# Designing an antibody Fv against a Paenibacillus glutaredoxin domain

A lysine in a loop marked the site on this target, a glutaredoxin domain-containing protein from Paenibacillus. The starting antibody Fv surrounded it with aromatic and acidic side chains. Nothing here was measured: every structure and every change in binding was a computed prediction.

Target sequence: MLNEVLIYTKSNCIFCQKIKEWMGENKINFTDIDITNINDLKLLREIKGVPYTIIKRSGKETVICGFNPNKLRETLL

Starting design: VH: EVQLVESGGGLVQPGGSLRLSCAASGFIYDFFWMSWVRQAPGKGLEWVATIILILGLTYYLDSVKGRFTISRDSSKNTLYLQMNSLRAEDTAVYYCAPPAEFPYAYWGQGTLVTVSS VL: DIQMTQSPSSLSASVGDRVTITCKASQNVRNHLAWYQQKPGKAPKTLIYLTSNLDTGVPSRFSGSGSGTDFTLTISSLQPEDFATYFCLQDVSEPLTFGQGTKVEIK

A model of the two together, with the target as the first chain:
């Protein structure tokens, strides 16, 4: 069963670059949602920081804040 | 190691000014929402100001509006609170607070501001 | 503004007791509720984020539950190091608001 992976990111974000590199190295498909120029106040109050990863698997949603390779491995691999 | 370090506090007379700094390191993500929170001696916690960097929006406690300014310089890891027209009731330990919804939401030891003649 | 009301304001308990502290929001804060522990002369320490997630290094005897407007912090078996003041916080919207605190004292 495939996971749906969404990552909120912005420009000039070292950990956003690191998590995308990690996803590529582990051959994990993801949707990158760049918020650098977004003006959706509701969204910005919800996530408050980047990278913000949402993983949907079998009707379950897991949120991983920041670049956390151990948690990412546990959840996706 | 995750750290928040507040600095710039001190003793100042009423009407004076101070600039507080908050340096963040060791975090695994980039916050664009940050707050200042204070605690007067023997009292509870009180929110002071919030900045949402992406939109350049700032929010303030009513009693500090026009006197305090929250900002972040071109360095993404330093938050400031410019405090002008200080009053005795501004005496408190000041903390910078990352978003409380995320892991590793550590508070530092704070920086003491004392406003007294 | 969202007001946060904690109950009780203080309690006395013995080592080994189950302790329950509640926090009620005047408006829906969804799951954006955190719990902090503070000892005299110390900075607040994060216990729980997003209602029920233990922060790093927090003992498993701490747990959080609730949603919307009603939230609970539970200590399943009180230990000597748990005697402190506990605060809830919402940061759904500004002003950020804290509960008034609950002081947990040894009986």
């Amino acid at each position: 069963m495939l996971n749906e992976v969404l990552i909120y990111t912005k420009s000039n974000c070292i950990f956003c670059q690191k998590i995308k590199e990690w996803m590529g190295e582990n051959k994990i498909n993801f949707t990158d949602i760049d918020i650098t120029n977004i003006n959706d106040l509701k969204l910005l109050r919800e996530i408050k920081g980047v990278p913000y990863t949402i993983i949907k698997r079998s009707g379950k949603e897991t949120v991983i804040c920041g670049f956390n390779p151990n948690k990412l491995r546990e959840t996706l691999l | 190691e995750v750290q928040l370090v507040e600095s710039g506090g001190g003793l100042v007379q009423p009407g004076g000014s101070l600039r507080l700094s908050c340096a963040a390191s060791g975090f695994i993500y980039d916050f664009f929402w940050m707050s200042w929170v204070r605690q007067a001696p023997g009292k509870g916690l009180e929110w002071v100001a919030t900045i949402i960097l992406i939109l350049g929006l700032t929010y303030y406690l009513d009693s500090v509006k026009g006197r305090f300014t929250i900002s972040r310089d071109s360095s993404k890891n330093t938050l400031y609170l410019q405090m002008n027209s200080l009053r005795a009731e501004d005496t408190a330990v000041y903390y910078c607070a990352p978003p409380a919804e995320f892991p590793y939401a550590y508070w530092g030891q704070g920086t003491l501001v004392t406003v007294s003649s | 503004d969202i007001q946060m009301t904690q109950s009780p304001s203080s309690l006395s308990a013995s080592v080994g007791d189950r302790v329950t502290i509640t926090c009620k929001a005047s408006q829906n804060v969804r799951n954006h509720l955190a719990w902090y522990q503070q000892k005299p002369g110390k900075a607040p320490k994060t216990l729980i984020y997003l209602t029920s997630n233990l922060d790093t290094g927090v003992p498993s005897r701490f747990s959080g539950s609730g949603s919307g407007t009603d939230f609970t912090l539970t200590i399943s078996s009180l230990q000597p190091e748990d005697f402190a003041t506990y605060f809830c916080l919402q940061d759904v919207s500004e002003p950020l608001t804290f509960g008034q605190g609950t002081k947990v004292e040894i009986k």

Antibody residues are marked HC (heavy chain) or LC (light chain) and numbered sequentially along each chain; unmarked residues belong to the target. Each candidate was made from, and compared with, the best design so far, called the parent.

## Candidate 1

Three edits, HC Phe31 to Asn, HC Trp33 to Pro and HC Tyr104 to Gly, lowered predicted affinity sharply. In CDR-H1, the tryptophan had rested against Lys48 and the phenylalanine had grazed Lys48 and Gly49; the CDR-H3 tyrosine had brushed Asn68. Without these three rings the complex could not be modelled reliably, and no single edit could be blamed.

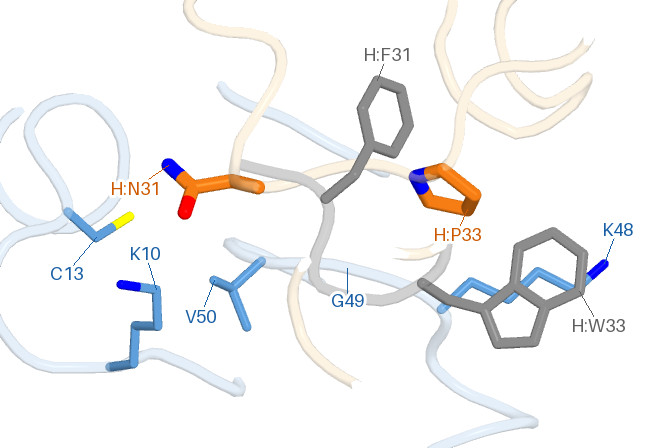
HC Phe31 to Asn and HC Trp33 to Pro, with old side chains gray, new ones orange, and target Lys10, Cys13, Lys48, Gly49 and Val50 blue. Only one of the repeated predictions is pictured each time, with dashes for its possible hydrogen bonds; only those that persist from model to model count as bonds in the text.

## Candidate 2

HC Leu57 to Tyr, HC Tyr59 to Val and HC Pro103 to Ser left predicted affinity about the same. The new CDR-H2 tyrosine kept the leucine's contact with Leu41 and added Arg45, perhaps offsetting the hydrogen bond that HC Tyr59 had made to that arginine. The serine gave up only a faint contact with Cys65. The parent was retained.

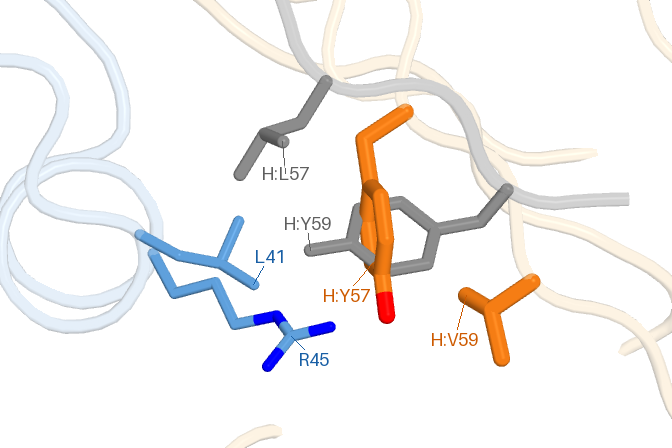
HC Leu57 to Tyr and HC Tyr59 to Val, with Leu41 and Arg45.

## Candidate 3

With HC Ile28 to Phe and HC Tyr29 to Leu, both in CDR-H1, the Fv was predicted to bind more tightly. The isoleucine's backbone bond to Phe67 gave way to a ring lying against helical Ile14 and Phe15, while the leucine lost the tyrosine's contact with Gly66. The pose shifted, bringing HC Phe31 onto Cys13 and Val50, with a backbone hydrogen bond to the latter. Covering this nonpolar patch plausibly helped. Both edits were carried forward.

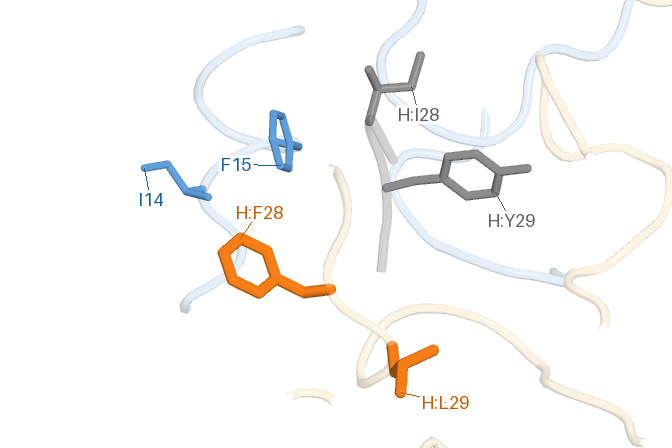
HC Ile28 to Phe and HC Tyr29 to Leu near Ile14 and Phe15, the old binder overlaid on the new pose.

## Candidate 4

LC Leu50 to Glu was expected to give a much weaker binder. This CDR-L2 leucine had sat against Val63, and the glutamate version had no dependable pose. Placing a charge against a nonpolar surface was the likely cost.

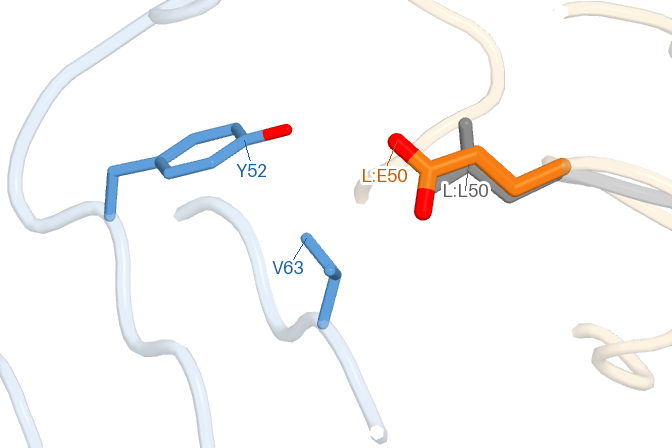
LC Leu50 to Glu near Tyr52 and Val63, the variant overlaid on the parent's pose.

## Candidate 5

The predicted effect of LC Leu96 to Trp was neutral. The CDR-L3 leucine had made no lasting contact, whereas the indole reached Lys48. That lysine was already well surrounded, which may explain why another neighbour added nothing. The edit was dropped.

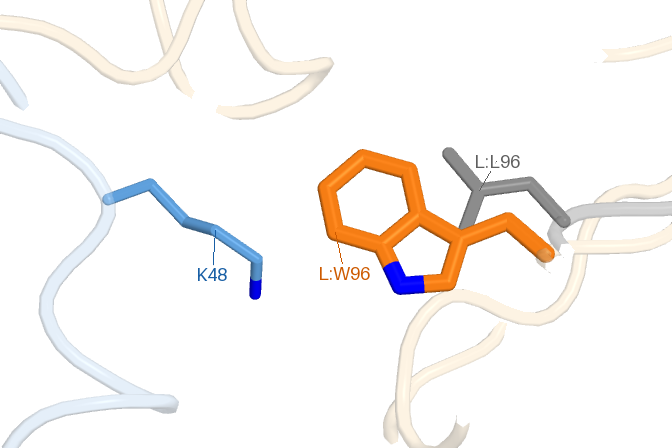
LC Leu96 to Trp, with Lys48.

## Candidate 6

HC Pro103 to Ile increased predicted affinity. The CDR-H3 proline had contacted Cys65 and Asn68; isoleucine added Ile64 and Gly66 and made a backbone hydrogen bond with Cys65. Unlike proline, it had an amide hydrogen to offer this strand. Serine had one too in candidate 2, so the larger nonpolar side chain probably also mattered. This became the parent.

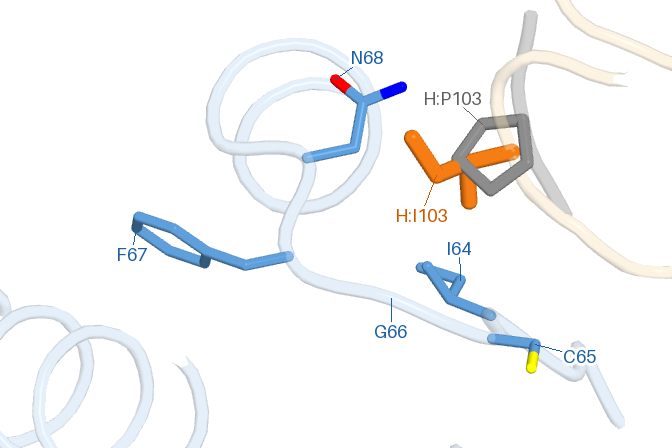
HC Pro103 to Ile, with the stretch from Ile64 to Asn68.

## Candidate 7

Predicted affinity was higher with HC Phe31 to Asn, HC Leu57 to Glu and HC Ala100 to Pro. The asparagine gave up Lys10, kept the Cys13 and Val50 contacts, and hydrogen-bonded to the backbone of Asn12. The glutamate formed a salt bridge with Arg45, which the leucine had not reached. HC position 100 stayed clear of the target.

The pose moved again, with framework HC Val2 taking over Phe15 from HC Phe28. The new polar pairings offered a plausible explanation, though credit could not be divided. All three edits were carried forward, including the asparagine that had been part of candidate 1.

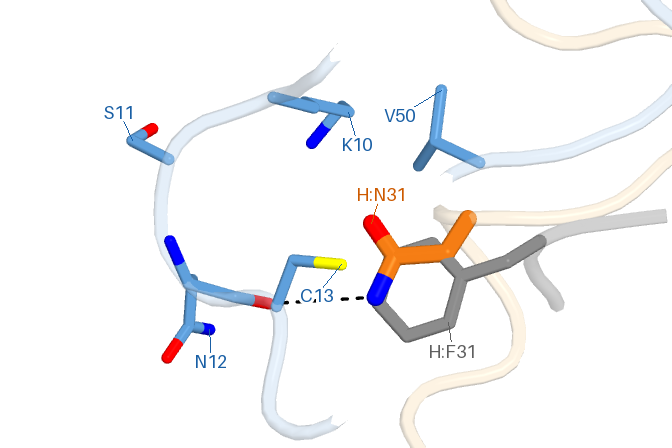
HC Phe31 to Asn, with Lys10, Ser11, Asn12, Cys13 and Val50.

## Candidate 8

HC Leu55 to Phe with HC Pro99 to Tyr was predicted to bind more weakly. In CDR-H2, the phenylalanine kept Leu44 but traded Arg45 for Leu41. The CDR-H3 tyrosine met Lys48 as the proline had, but LC Asp91 lost its salt bridge and hydrogen bond to that lysine, possibly through crowding.

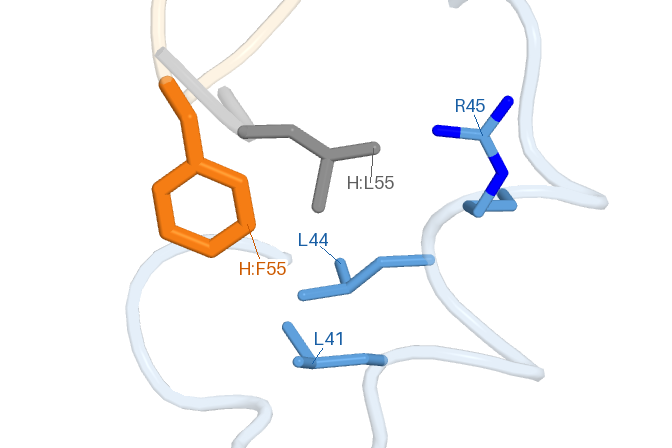
HC Leu55 to Phe, with Leu41, Leu44 and Arg45.

## Candidate 9

Combining HC Leu55 to Gln with LC Arg30 to Leu had a strongly negative predicted effect. Neither new side chain held the target, so the packing against Leu44 and Arg45 and the CDR-L1 salt bridge to Glu46 vanished together, and the pose shifted. Each edit had removed chemistry that matched its partner, and either could have driven the decline.

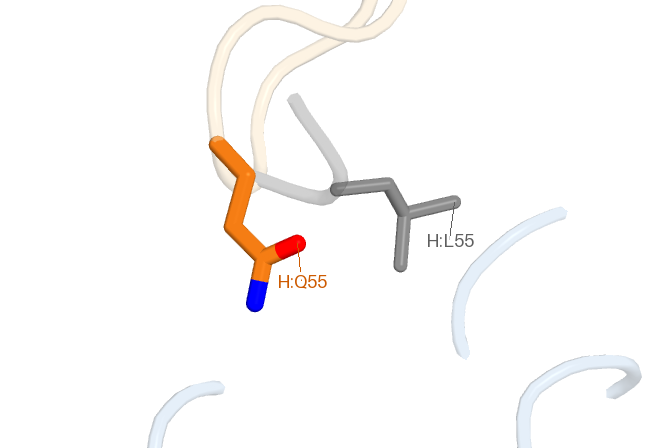
HC Leu55 to Gln, the old binder overlaid on the new pose, with no target residue near enough to draw.

## Candidate 10

HC Asn31 to Ser alone greatly decreased predicted affinity. The bonds to Asn12 and Val50 and the contact with Cys13 disappeared, leaving the serine just skimming Lys48 and Gly49. Serine was apparently too short to span a site that both asparagine and phenylalanine had occupied.

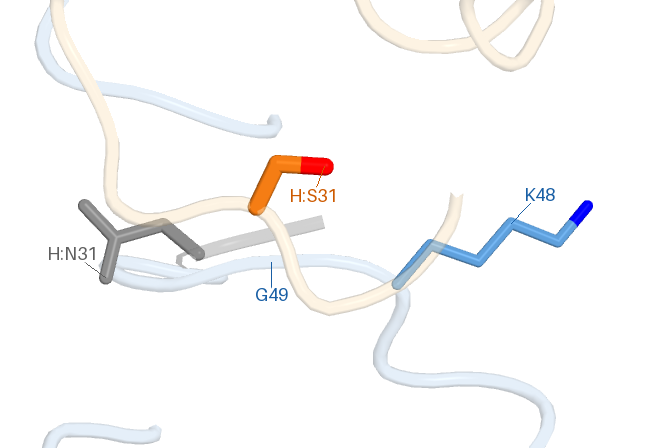
HC Asn31 to Ser near Lys48 and Gly49, the old binder overlaid on the new pose.

## Candidate 11

After HC Phe102 to Ile, the Fv was expected to be a far weaker binder. The CDR-H3 ring had bridged Lys48, Gly49 and Val50 on one side and Cys65 and Gly66 on the other. Isoleucine scarcely reached Cys65, and the pose shifted. Glycines leave backbone exposed, which a flat ring probably covered better than a branched chain.

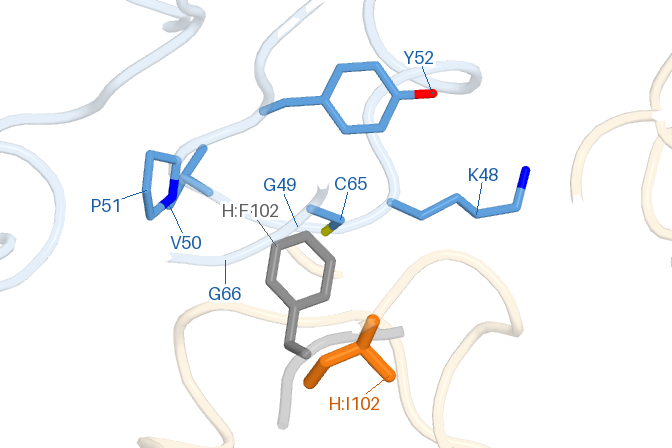
HC Phe102 to Ile, with Lys48 through Tyr52, Cys65 and Gly66.

## Candidate 12

Predicted affinity was lower with HC Phe32 to Val and LC Arg30 to Tyr. Valine preserved the contact with Gly49, but tyrosine could not replace the salt bridge to Glu46. The pose shifted and CDR-H1 lost its contacts with Asn12. The missing charge was a reasonable suspect, although the smaller valine may have contributed.

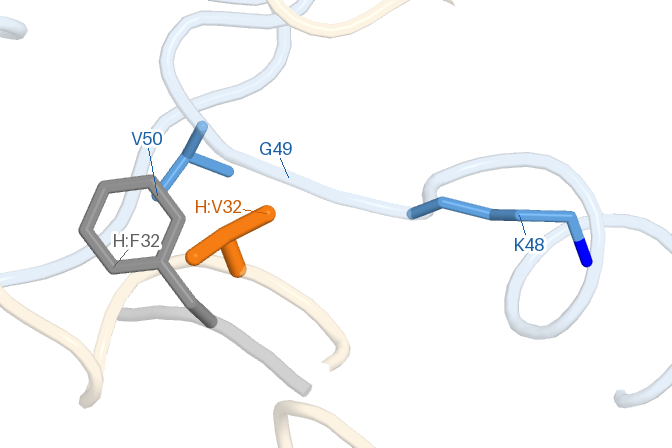
HC Phe32 to Val, with Lys48, Gly49 and Val50.

## Candidate 13

The pair HC Trp33 to Pro and HC Ile52 to Ser was predicted to bind much more weakly. The tryptophan had lain against Arg45 and Lys48 and hydrogen-bonded to the backbones of Ile47 and Lys48. Proline, lacking both the indole and a backbone donor, kept only packing against Lys48. HC position 52 had no stable contact either way, which pointed toward the proline without isolating it.

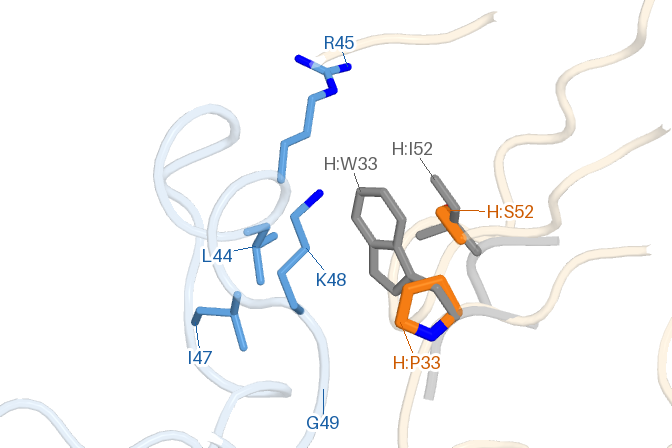
HC Trp33 to Pro and HC Ile52 to Ser, with Leu44, Arg45 and Ile47 through Gly49.

## Candidate 14

LC Asp91 to Glu left predicted affinity essentially unchanged. The longer CDR-L3 acid kept both the salt bridge and the backbone hydrogen bond to Lys48, suggesting that the flexible lysine accommodated either length. The parent was kept.

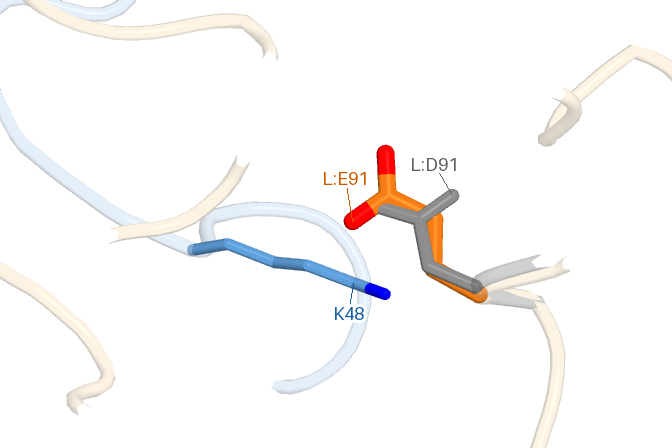
LC Asp91 to Glu, with Lys48.

## Candidate 15

HC Phe28 to Trp, HC Tyr104 to Trp and LC Arg30 to Pro together decreased predicted affinity. HC Trp28 gained a hydrogen bond to Asn12 but lost Ile14. HC Tyr104 had covered Phe15, Gly66 and Phe67 and bonded to the Phe67 backbone; its bulkier replacement only grazed Cys65 and Asn68. The proline removed the Glu46 salt bridge. Any of these losses could have been responsible.

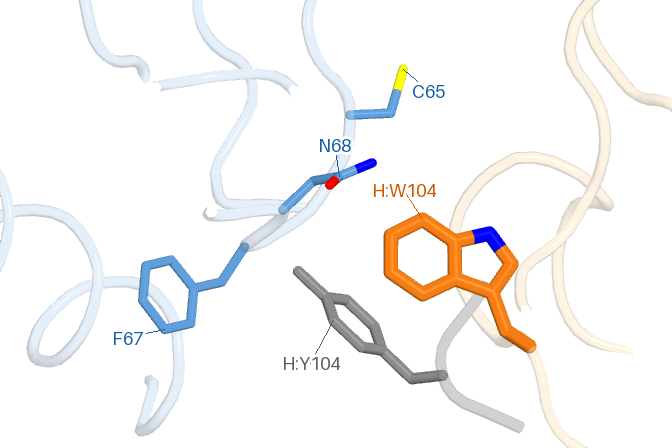
HC Tyr104 to Trp near Cys65, Phe67 and Asn68, the old binder overlaid on the new pose.

## Candidate 16

With HC Pro99 to Leu and HC Phe102 to Tyr, predicted affinity was far lower. The leucine almost lost touch with Lys48. The tyrosine hydrogen-bonded to the backbones of Lys48 and Gly49 but no longer covered Val50, Cys65 or Gly66. Its hydroxyl may have drawn the ring out of place, though the leucine's share was unknown.

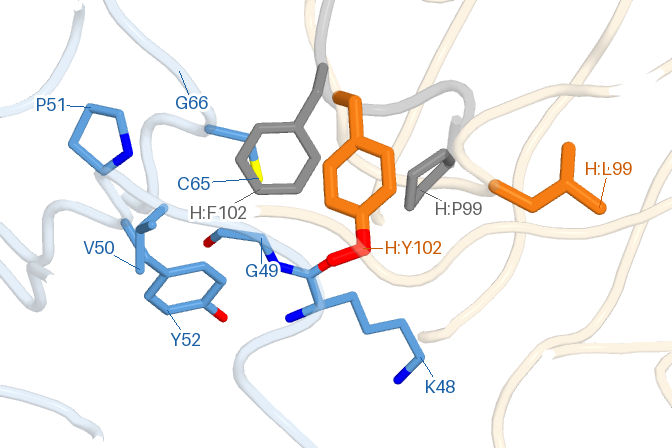
HC Phe102 to Tyr and HC Pro99 to Leu, with Lys48 through Tyr52, Cys65 and Gly66.

## Candidate 17

The predicted effect of HC Trp33 to Glu was negative. Glutamate formed salt bridges with Arg45 and Lys48 and kept the backbone bond to Lys48, but lost the hydrogen bond to Ile47 and the packing against Arg45. Both basic residues already had acidic partners, so further charge seemingly could not repay the loss of the indole.

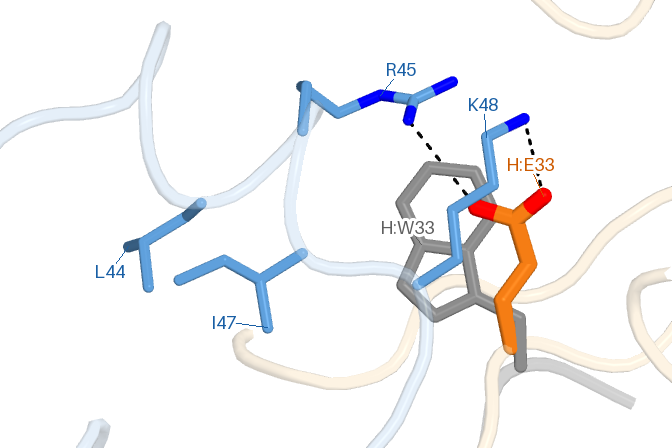
HC Trp33 to Glu, with Leu44, Arg45, Ile47 and Lys48.

## The final design

Candidate 7 was the best overall, with a confidently modelled interface and far higher predicted affinity than the start. It carried six edits: HC Ile28 to Phe, HC Tyr29 to Leu, HC Phe31 to Asn, HC Leu57 to Glu, HC Ala100 to Pro and HC Pro103 to Ile.

Final sequence: VH: EVQLVESGGGLVQPGGSLRLSCAASGFFLDNFWMSWVRQAPGKGLEWVATIILILGETYYLDSVKGRFTISRDSSKNTLYLQMNSLRAEDTAVYYCAPPPEFIYAYWGQGTLVTVSS VL: DIQMTQSPSSLSASVGDRVTITCKASQNVRNHLAWYQQKPGKAPKTLIYLTSNLDTGVPSRFSGSGSGTDFTLTISSLQPEDFATYFCLQDVSEPLTFGQGTKVEIK

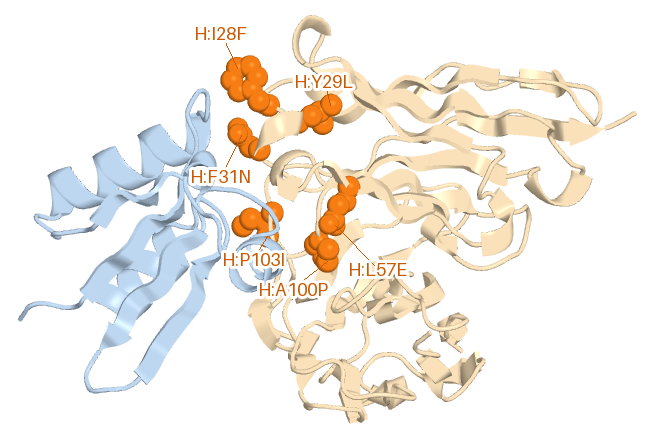
The final complex, target pale blue and binder pale orange, with side chains that differ from the start as orange spheres.

## What the target wants

The predictions favored a close fit to the loop from Ile47 to Val50. Single edits supported tryptophan at HC 33 against Arg45 and Lys48, phenylalanine at HC 102 between that loop and Cys65, and asparagine over serine at HC 31. They also favored nonpolar side chains at HC 103 and LC 50, which had met the stretch from Val63 to Asn68.

Combined edits gave softer support for phenylalanine at HC 28 beside Ile14, leucine at HC 55 against Leu44, proline at HC 99 and tyrosine at HC 104. Charges were best paired: glutamate at HC 57 with Arg45, arginine at LC 30 with Glu46, and either acid at LC 91 with Lys48.

The predictions argued against replacing the two central rings, shortening HC 31, or placing an acid near Val63. Extra bulk or charge around Lys48 brought no predicted gain.